# Side-chain requirements of a minibinder for the tellurite resistance protein TerB

The surface covered by the binder lay along the N-terminal helix of the target, the Hungatella tellurite resistance protein TerB, and extended to a later helix and the C-terminal loop.

Target sequence, possibly a single domain: MAVKDDYVMRMIKDMARVLARLILGKDDINYVLPEDEEFTVIDNLYKKLITMADAGQINEAENILLDELEDRSSEYFEMAASFYLHLNEYDDEFLDSHQYSREEINEGIEHLGKEFGVDLGGAEKWI

Starting binder, with 83 residues in three helices: NEEVEEVVREVDELADELIDLISNGANEKEIIELLQKLEKLLRVIEELMEDEEDDEEDRELLRFARRKLIRLLKALIILARRQ

Predicted complex (target, then binder):
Amino acid sequence: MAVKDDYVMRMIKDMARVLARLILGKDDINYVLPEDEEFTVIDNLYKKLITMADAGQINEAENILLDELEDRSSEYFEMAASFYLHLNEYDDEFLDSHQYSREEINEGIEHLGKEFGVDLGGAEKWI
Amino acid sequence: NEEVEEVVREVDELADELIDLISNGANEKEIIELLQKLEKLLRVIEELMEDEEDDEEDRELLRFARRKLIRLLKALIILARRQ
């Protein structure tokens, strides 16, 4: 793994932690599927999306996530951030072979934050 | 390049400081001090990016470091406004 790739992976993790604090008031993203309880709509969606991504349907899974973004709840944010962190654990070869990239994860988490009121992206200038 | 690697490391250290500030509650002095560190480091990064002798790998690392630093500045401003 190139030094640049390690840096981007860490940037995605650090930004998820920042967003968790600013949007949820939590130390980290801690979404897990319940073991002993009935799945919610969000739980069912998460399971579907990670199953699709694990099978290589990464872009399709992301499109579904973004289409369902009408639910602006904090629970939806936490699930969606967990989806991007799941993608961040794939190696670059897997991402590339399925027409995706680590930069798209980076852009996805940035967009997610913006949709929930924390815009950490934008212009490359700082005055 | 050793200078580029140091800058990347410093950005990561400042990210850890920001996360700690958010987690533990920050006073105005702590916010201002971190803002000053971020602004100084941004100027160092921008100066290094103007160096025509940097190879492609170093330039790309500096772009990512700058992007991360700007995100940290924006996060810190949001934190400051919530005070």

All structures and binding effects described here were predicted computationally, not measured. Each variant was built from, and compared with, the best binder so far, termed the working design. Mutations always refer to the binder.

## 1. Arg9 to Asp

Arg9, in helix 1, had no steady target contact. For the Asp9 variant, predicted binding improved greatly, and the mutation was kept. Asp9 only grazed target Tyr7, but binder Asp12 gained a backbone hydrogen bond with target Arg10, and binder Ile78 met target Leu22. Reversing the charge may have suited the basic Arg10.

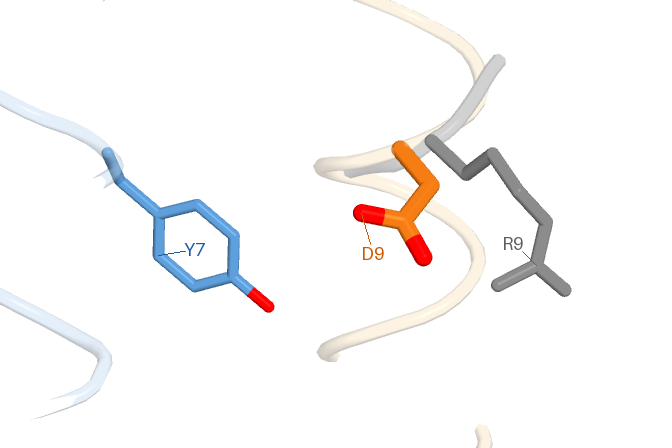
Arg9 (gray) to Asp (orange), with target Tyr7 (blue). Here and below, any dashes link polar atoms that lie close in one sampled model; the text follows the consensus of the predictions, so the two can differ.

## 2. Phe64 to Met

Phe64, in helix 3, rested against target Tyr7, Val8 and Met11. The Met64 form was predicted to grip less tightly and was discarded. Methionine kept the first two contacts but lost Met11, suggesting that the broad ring covered this patch better.

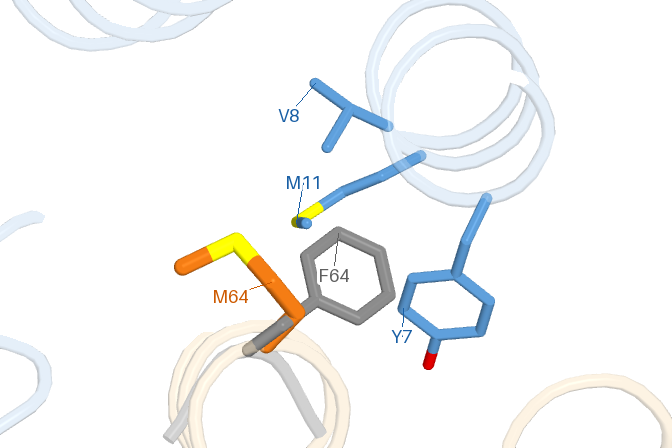
Phe64 to Met, with target Tyr7, Val8 and Met11.

## 3. Leu18 to Lys and Leu72 to Ile

Leu18 (helix 1) brushed target Val18, and Leu72 (helix 3) brushed target Met15. The pair's computed affinity trailed far behind that of the working design. Neither replacement held a steady contact. Charge or altered branching may have disturbed the binder's own packing, although neither mutation was tested alone.

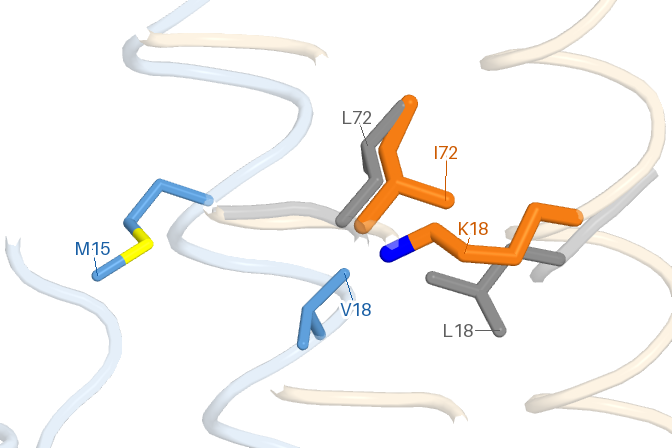
Leu18 to Lys and Leu72 to Ile, with target Met15 and Val18.

## 4. Ala75 to Met

Ala75, in helix 3, lightly touched target Val18, Leu22 and Leu120. With methionine, the binder was predicted to grip far worse. It could not be placed reliably on the target, perhaps because the longer side chain lacked room.

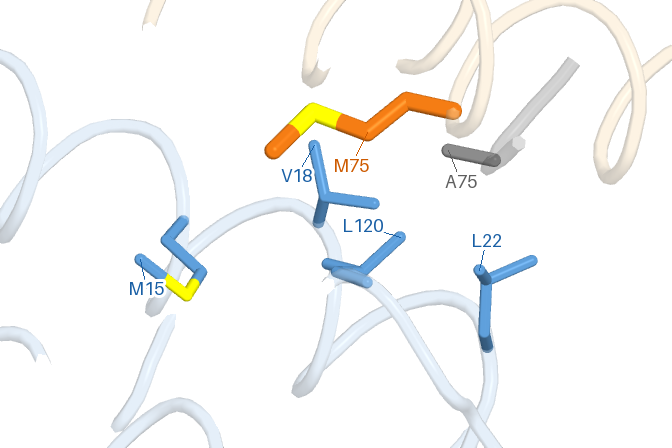
Ala75 to Met, with target Met15, Val18, Leu22 and Leu120.

## 5. Ile78 to Lys and Arg82 to Tyr

Both original helix 3 residues lay against target Leu22, and Arg82 also hydrogen-bonded to its backbone. For this variant, predicted binding deteriorated sharply. No dependable complex emerged, so disruption around Leu22 remained an inference, attributable to either mutation or both.

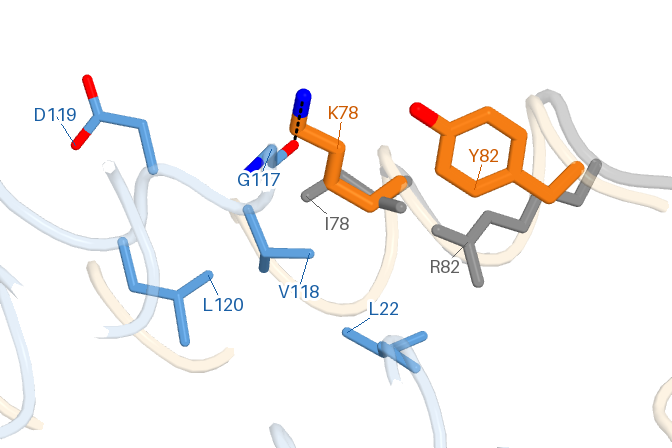
Ile78 to Lys and Arg82 to Tyr, with target Leu22 and Gly117 through Leu120.

## 6. Ile19 to Asp

Ile19, in helix 1, leaned on target Arg17. The Asp19 form was predicted to grip far less tightly. Aspartate formed salt bridges with target Arg17 and Arg21, but binder Asp12 and Asp16 lost interactions with target Arg10. The new bridges probably could not repay the cost of partly burying a charge.

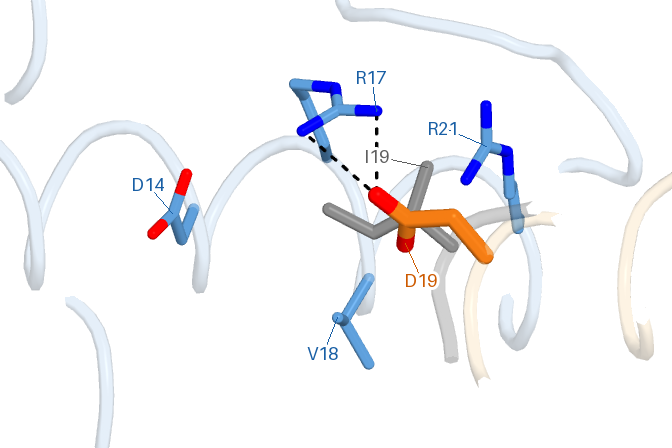
Ile19 to Asp, with target Asp14, Arg17, Val18 and Arg21.

## 7. Lys68 to Phe

Lys68, in helix 3, touched target Met11 and formed a salt bridge with target Asp14, but lay near the target's like-charged Arg10. The computed affinity conferred by phenylalanine exceeded that of the working design, and it was adopted. The ring contacted target Met11, Asp14 and Met15, while binder Asp9 gained a hydrogen bond to target Tyr7. Covering the methionines and relieving repulsion apparently outweighed the lost bridge.

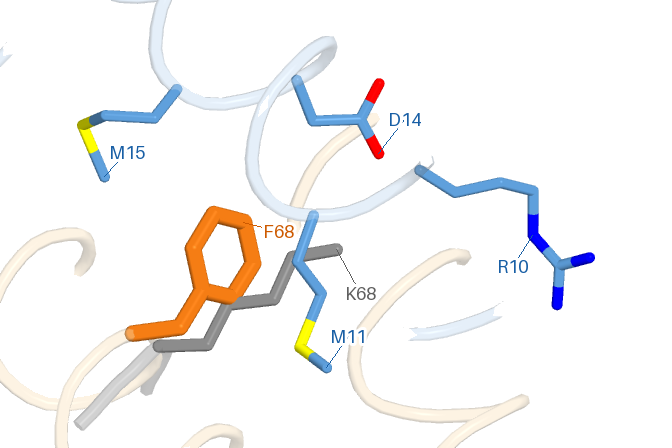
Lys68 to Phe, with target Arg10, Met11, Asp14 and Met15.

## 8. Glu57 to Gln and Leu73 to Trp

In helix 3, Glu57 contacted target Lys4, and Leu73 target Trp126. With both mutations, the modelled grip was about the same, and neither was kept. Gln57 only grazed Lys4, while Trp73 stayed on Trp126. Helix 2 gained contacts with Trp126, without evident benefit.

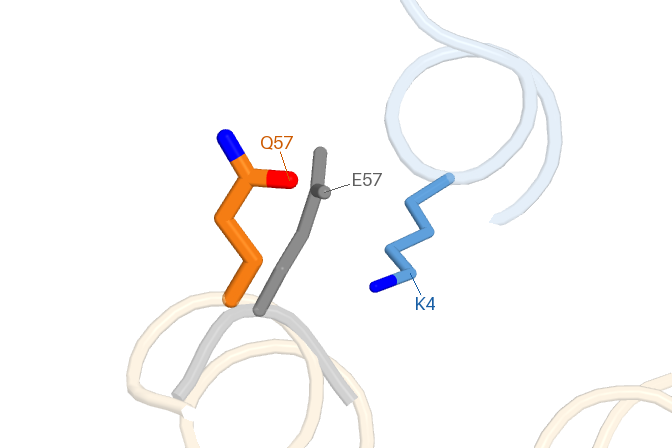
Glu57 to Gln, with target Lys4.

## 9. Leu61 to Ala

Leu61, in helix 3, sat against target Lys4 and Tyr7. For the Ala61 variant, predicted binding deteriorated greatly. Alanine reached only Lys4, and distant contacts with target Glu124 and Trp126 disappeared, suggesting that leucine's bulk helped seat the whole binder.

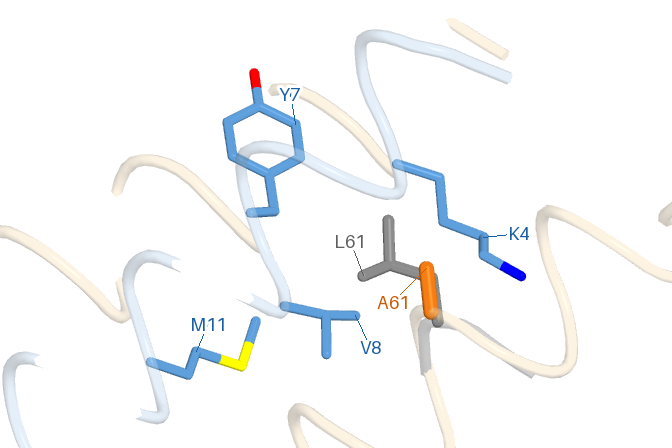
Leu61 to Ala, with target Lys4, Tyr7, Val8 and Met11.

## 10. Asp12 to Leu and Ile22 to Met

In helix 1, Asp12 paired with target Arg10 but lay near the target's acidic Asp14, while Ile22 touched target Arg21 and Leu22. The doubly mutated form was predicted to grip more tightly and became the working design. Leu12 covered target Tyr7, Arg10 and Met11. Met22 added target Val18 and a backbone hydrogen bond with Arg21. Reduced repulsion and wider nonpolar contact were plausible causes, but the mutations' contributions were not separated.

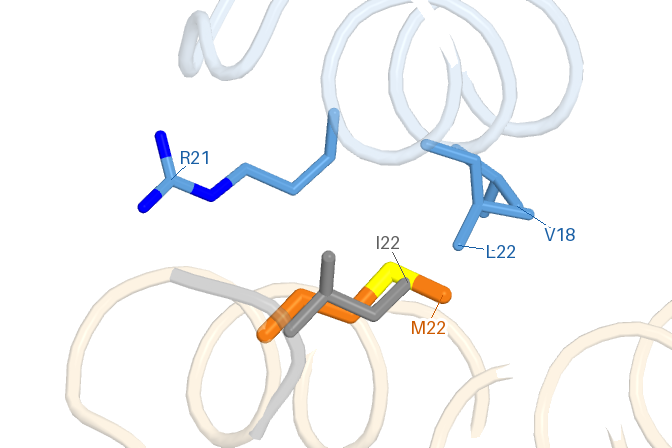
Ile22 to Met, with target Val18, Arg21 and Leu22.

## 11. Val8 to Ala

Binder Val8, in helix 1, rested on target Tyr7. The computed affinity conferred by alanine roughly equalled that of the working design, which was retained. Alanine still reached Tyr7, so the extra bulk seemed dispensable.

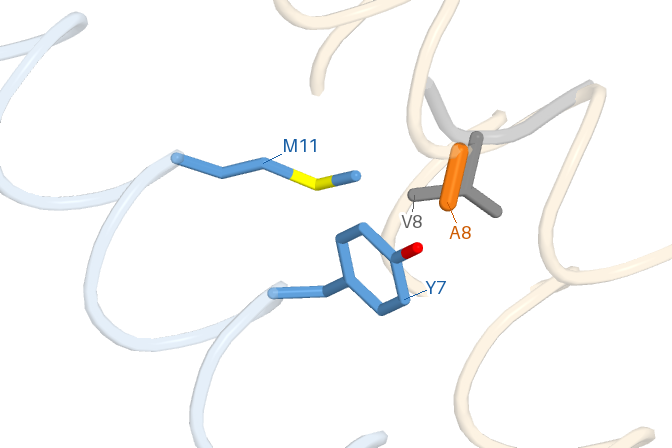
Binder Val8 to Ala, with target Tyr7 and Met11.

## 12. Ser23 to Lys and Leu79 to Trp

Ser23 (helix 1) hydrogen-bonded to target Asp27, whereas Leu79 (helix 3) had no steady target partner. With both mutations, the predicted grip was about the same, and neither was adopted. Lys23 formed a salt bridge with Asp27, and Trp79 met target Leu22 as binder Arg82 lost its packing there, possibly an even exchange.

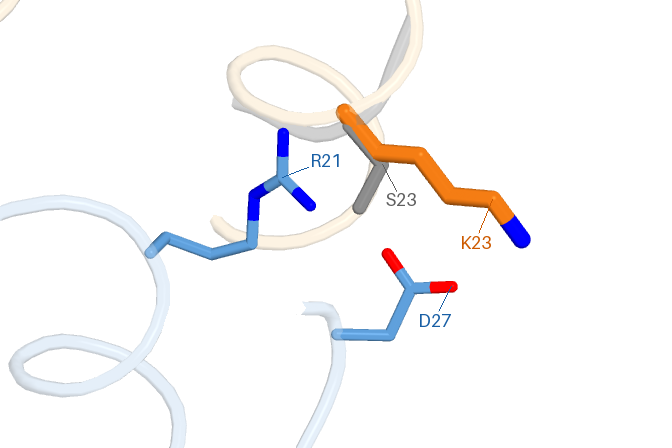
Ser23 to Lys, with target Arg21 and Asp27.

## 13. Glu39 to Phe and Glu46 to Met

In helix 2, Glu39 grazed target Trp126, and Glu46 made no steady contact. For this variant, predicted binding deteriorated markedly. The binder sat differently, with Phe39 against target Ile109 and Leu120, and Met46 brushing target Asn106. The added nonpolar surface may have encouraged a poorer arrangement.

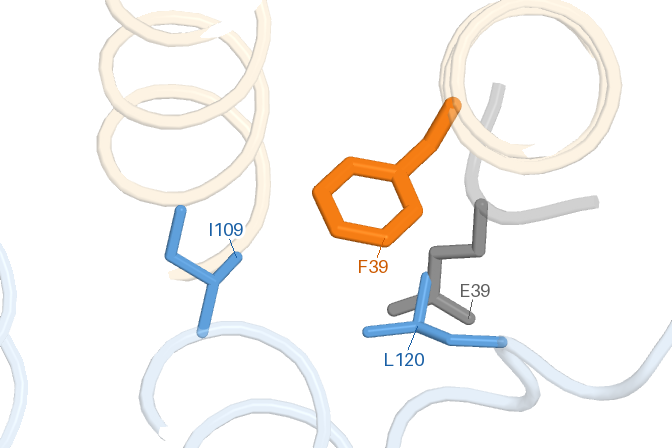
Glu39 to Phe, with target Ile109 and Leu120, the old binder superimposed on the new pose.

## 14. Phe68 to Arg

Phe68 covered target Met11, Asp14 and Met15. The Arg68 form was predicted to grip far less tightly. Arginine still touched both methionines, hydrogen-bonded to target Asn106 and the Met11 backbone, and paired with target Glu110. As with the original lysine, a charge probably suited this largely nonpolar site poorly.

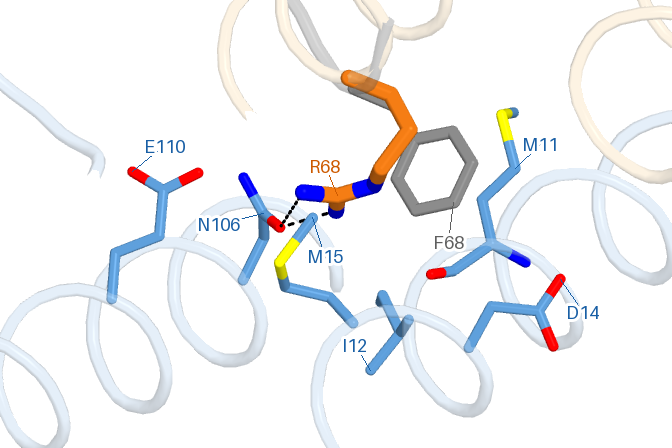
Phe68 to Arg, with target Met11, Ile12, Asp14, Met15, Asn106 and Glu110.

## 15. Leu35 to Tyr

Leu35, in helix 2, lacked steady target contact. The computed affinity conferred by tyrosine approximately matched that of the working design, so leucine stayed. Tyr35 lay against target Trp126 and hydrogen-bonded to it, but this loop may have been too mobile to reward further contact.

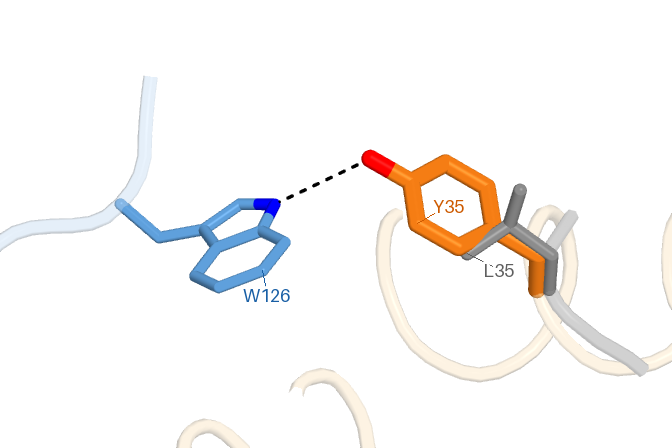
Leu35 to Tyr, with target Trp126.

## 16. Glu57 to Lys

Glu57 lay against target Lys4. With lysine, the binder was expected to grip about as well, and the mutation was dropped. Like glutamine earlier, Lys57 only skimmed Lys4, suggesting that this contact mattered little.

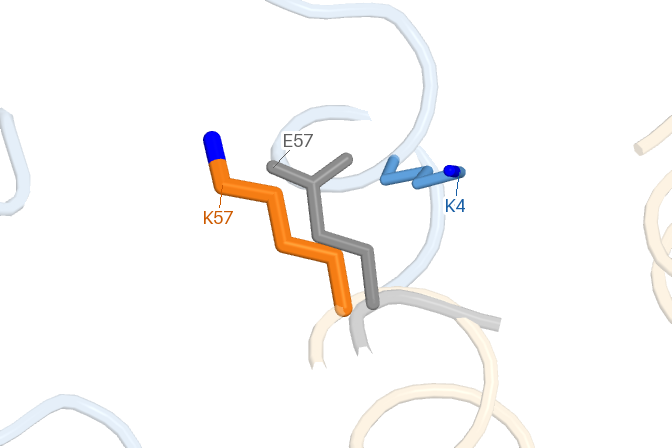
Glu57 to Lys, with target Lys4.

## 17. Glu56 to Gln

Glu56, in helix 3, had no steady target partner. For the Gln56 variant, predicted binding persisted essentially unchanged, and glutamate stayed. Glutamine likewise lacked a partner, and a new salt bridge from binder Arg67 to target Glu110 brought no evident gain.

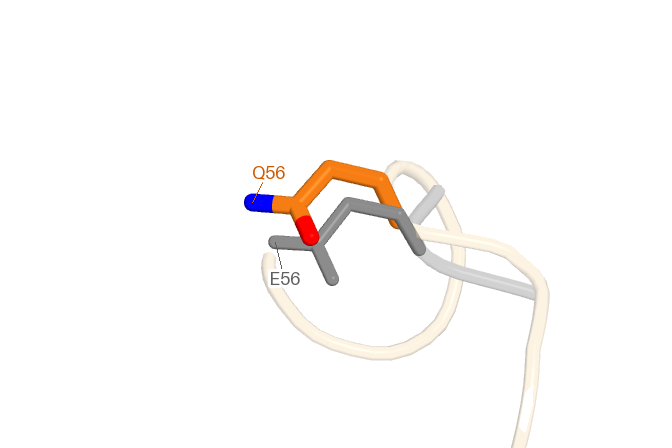
Glu56 to Gln, with no target residue near enough to draw.

## 18. Ser23 to Lys and Glu60 to Tyr

Ser23 hydrogen-bonded to target Asp27, and Glu60 (helix 3) formed a salt bridge with target Lys4. The mutated form was predicted to grip about as tightly and was set aside. Lys23 rested on Asp27, while Tyr60 grazed target Val8, Arg102 and Glu103. The lost polar links may have been minor, or offset by binder Arg67 pairing with target Glu110.

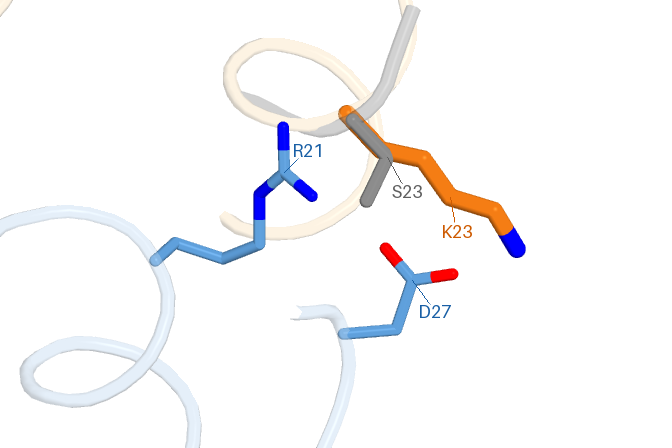
Ser23 to Lys, with target Arg21 and Asp27.

## 19. Ile77 to Val

Ile77, in helix 3, made slight contact with target Trp126. The computed affinity conferred by valine roughly equalled that of the working design, which stood. Valine sat more fully against Trp126, again suggesting little return from extra contact there.

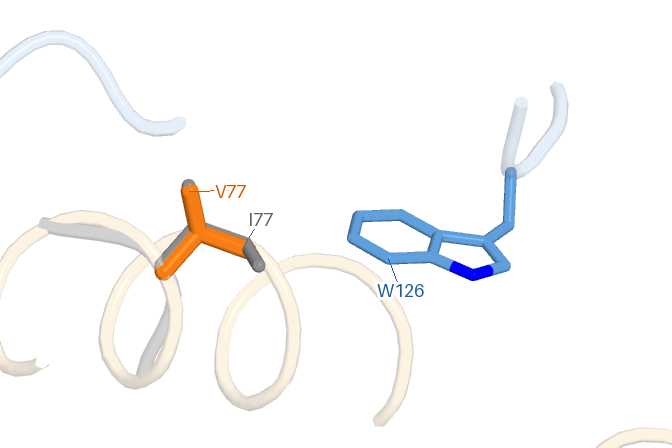
Ile77 to Val, with target Trp126.

## The resulting design and the target's preferences

The best design combined Arg9 to Asp, Asp12 to Leu, Ile22 to Met and Lys68 to Phe. Its interface was modelled confidently, and its predicted binding far surpassed that of the starting binder.

Final sequence: NEEVEEVVDEVLELADELIDLMSNGANEKEIIELLQKLEKLLRVIEELMEDEEDDEEDRELLRFARRFLIRLLKALIILARRQ

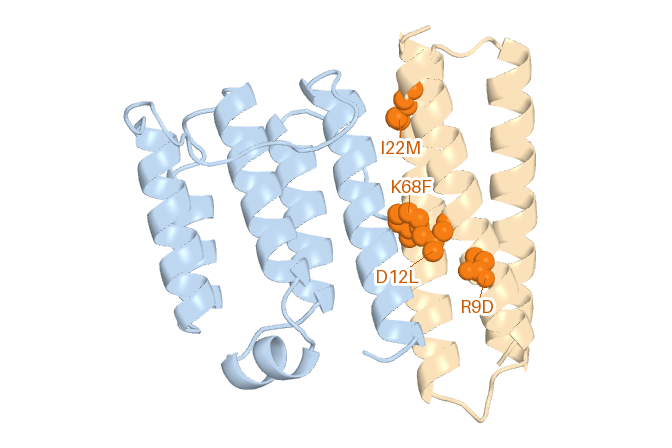
The final complex, with the target pale blue, the binder pale orange and the mutated side chains as orange spheres.

The predictions favored nonpolar coverage of the target's N-terminal helix by binder helices 1 and 3. This meant aromatic rings at binder positions 64 and 68, leucine at 61, isoleucine at 19 and, tested only together, leucine at 12 and methionine at 22. They also preferred aspartate to arginine at 9 and a small residue at 75. Binder Leu18, Leu72, Ile78 and Arg82 appeared worth preserving, on evidence from paired mutations. Binder Arg71 and Lys74 made polar links to the target's C-terminal region but were never varied.

Extra contacts with target Trp126, and charge changes near target Lys4 or Asp27, offered little predicted gain. The predictions disfavored charged residues at binder positions 19 and 68, even when these formed salt bridges, as well as shortening Leu61, enlarging Ala75, or making Glu39 and Glu46 nonpolar together.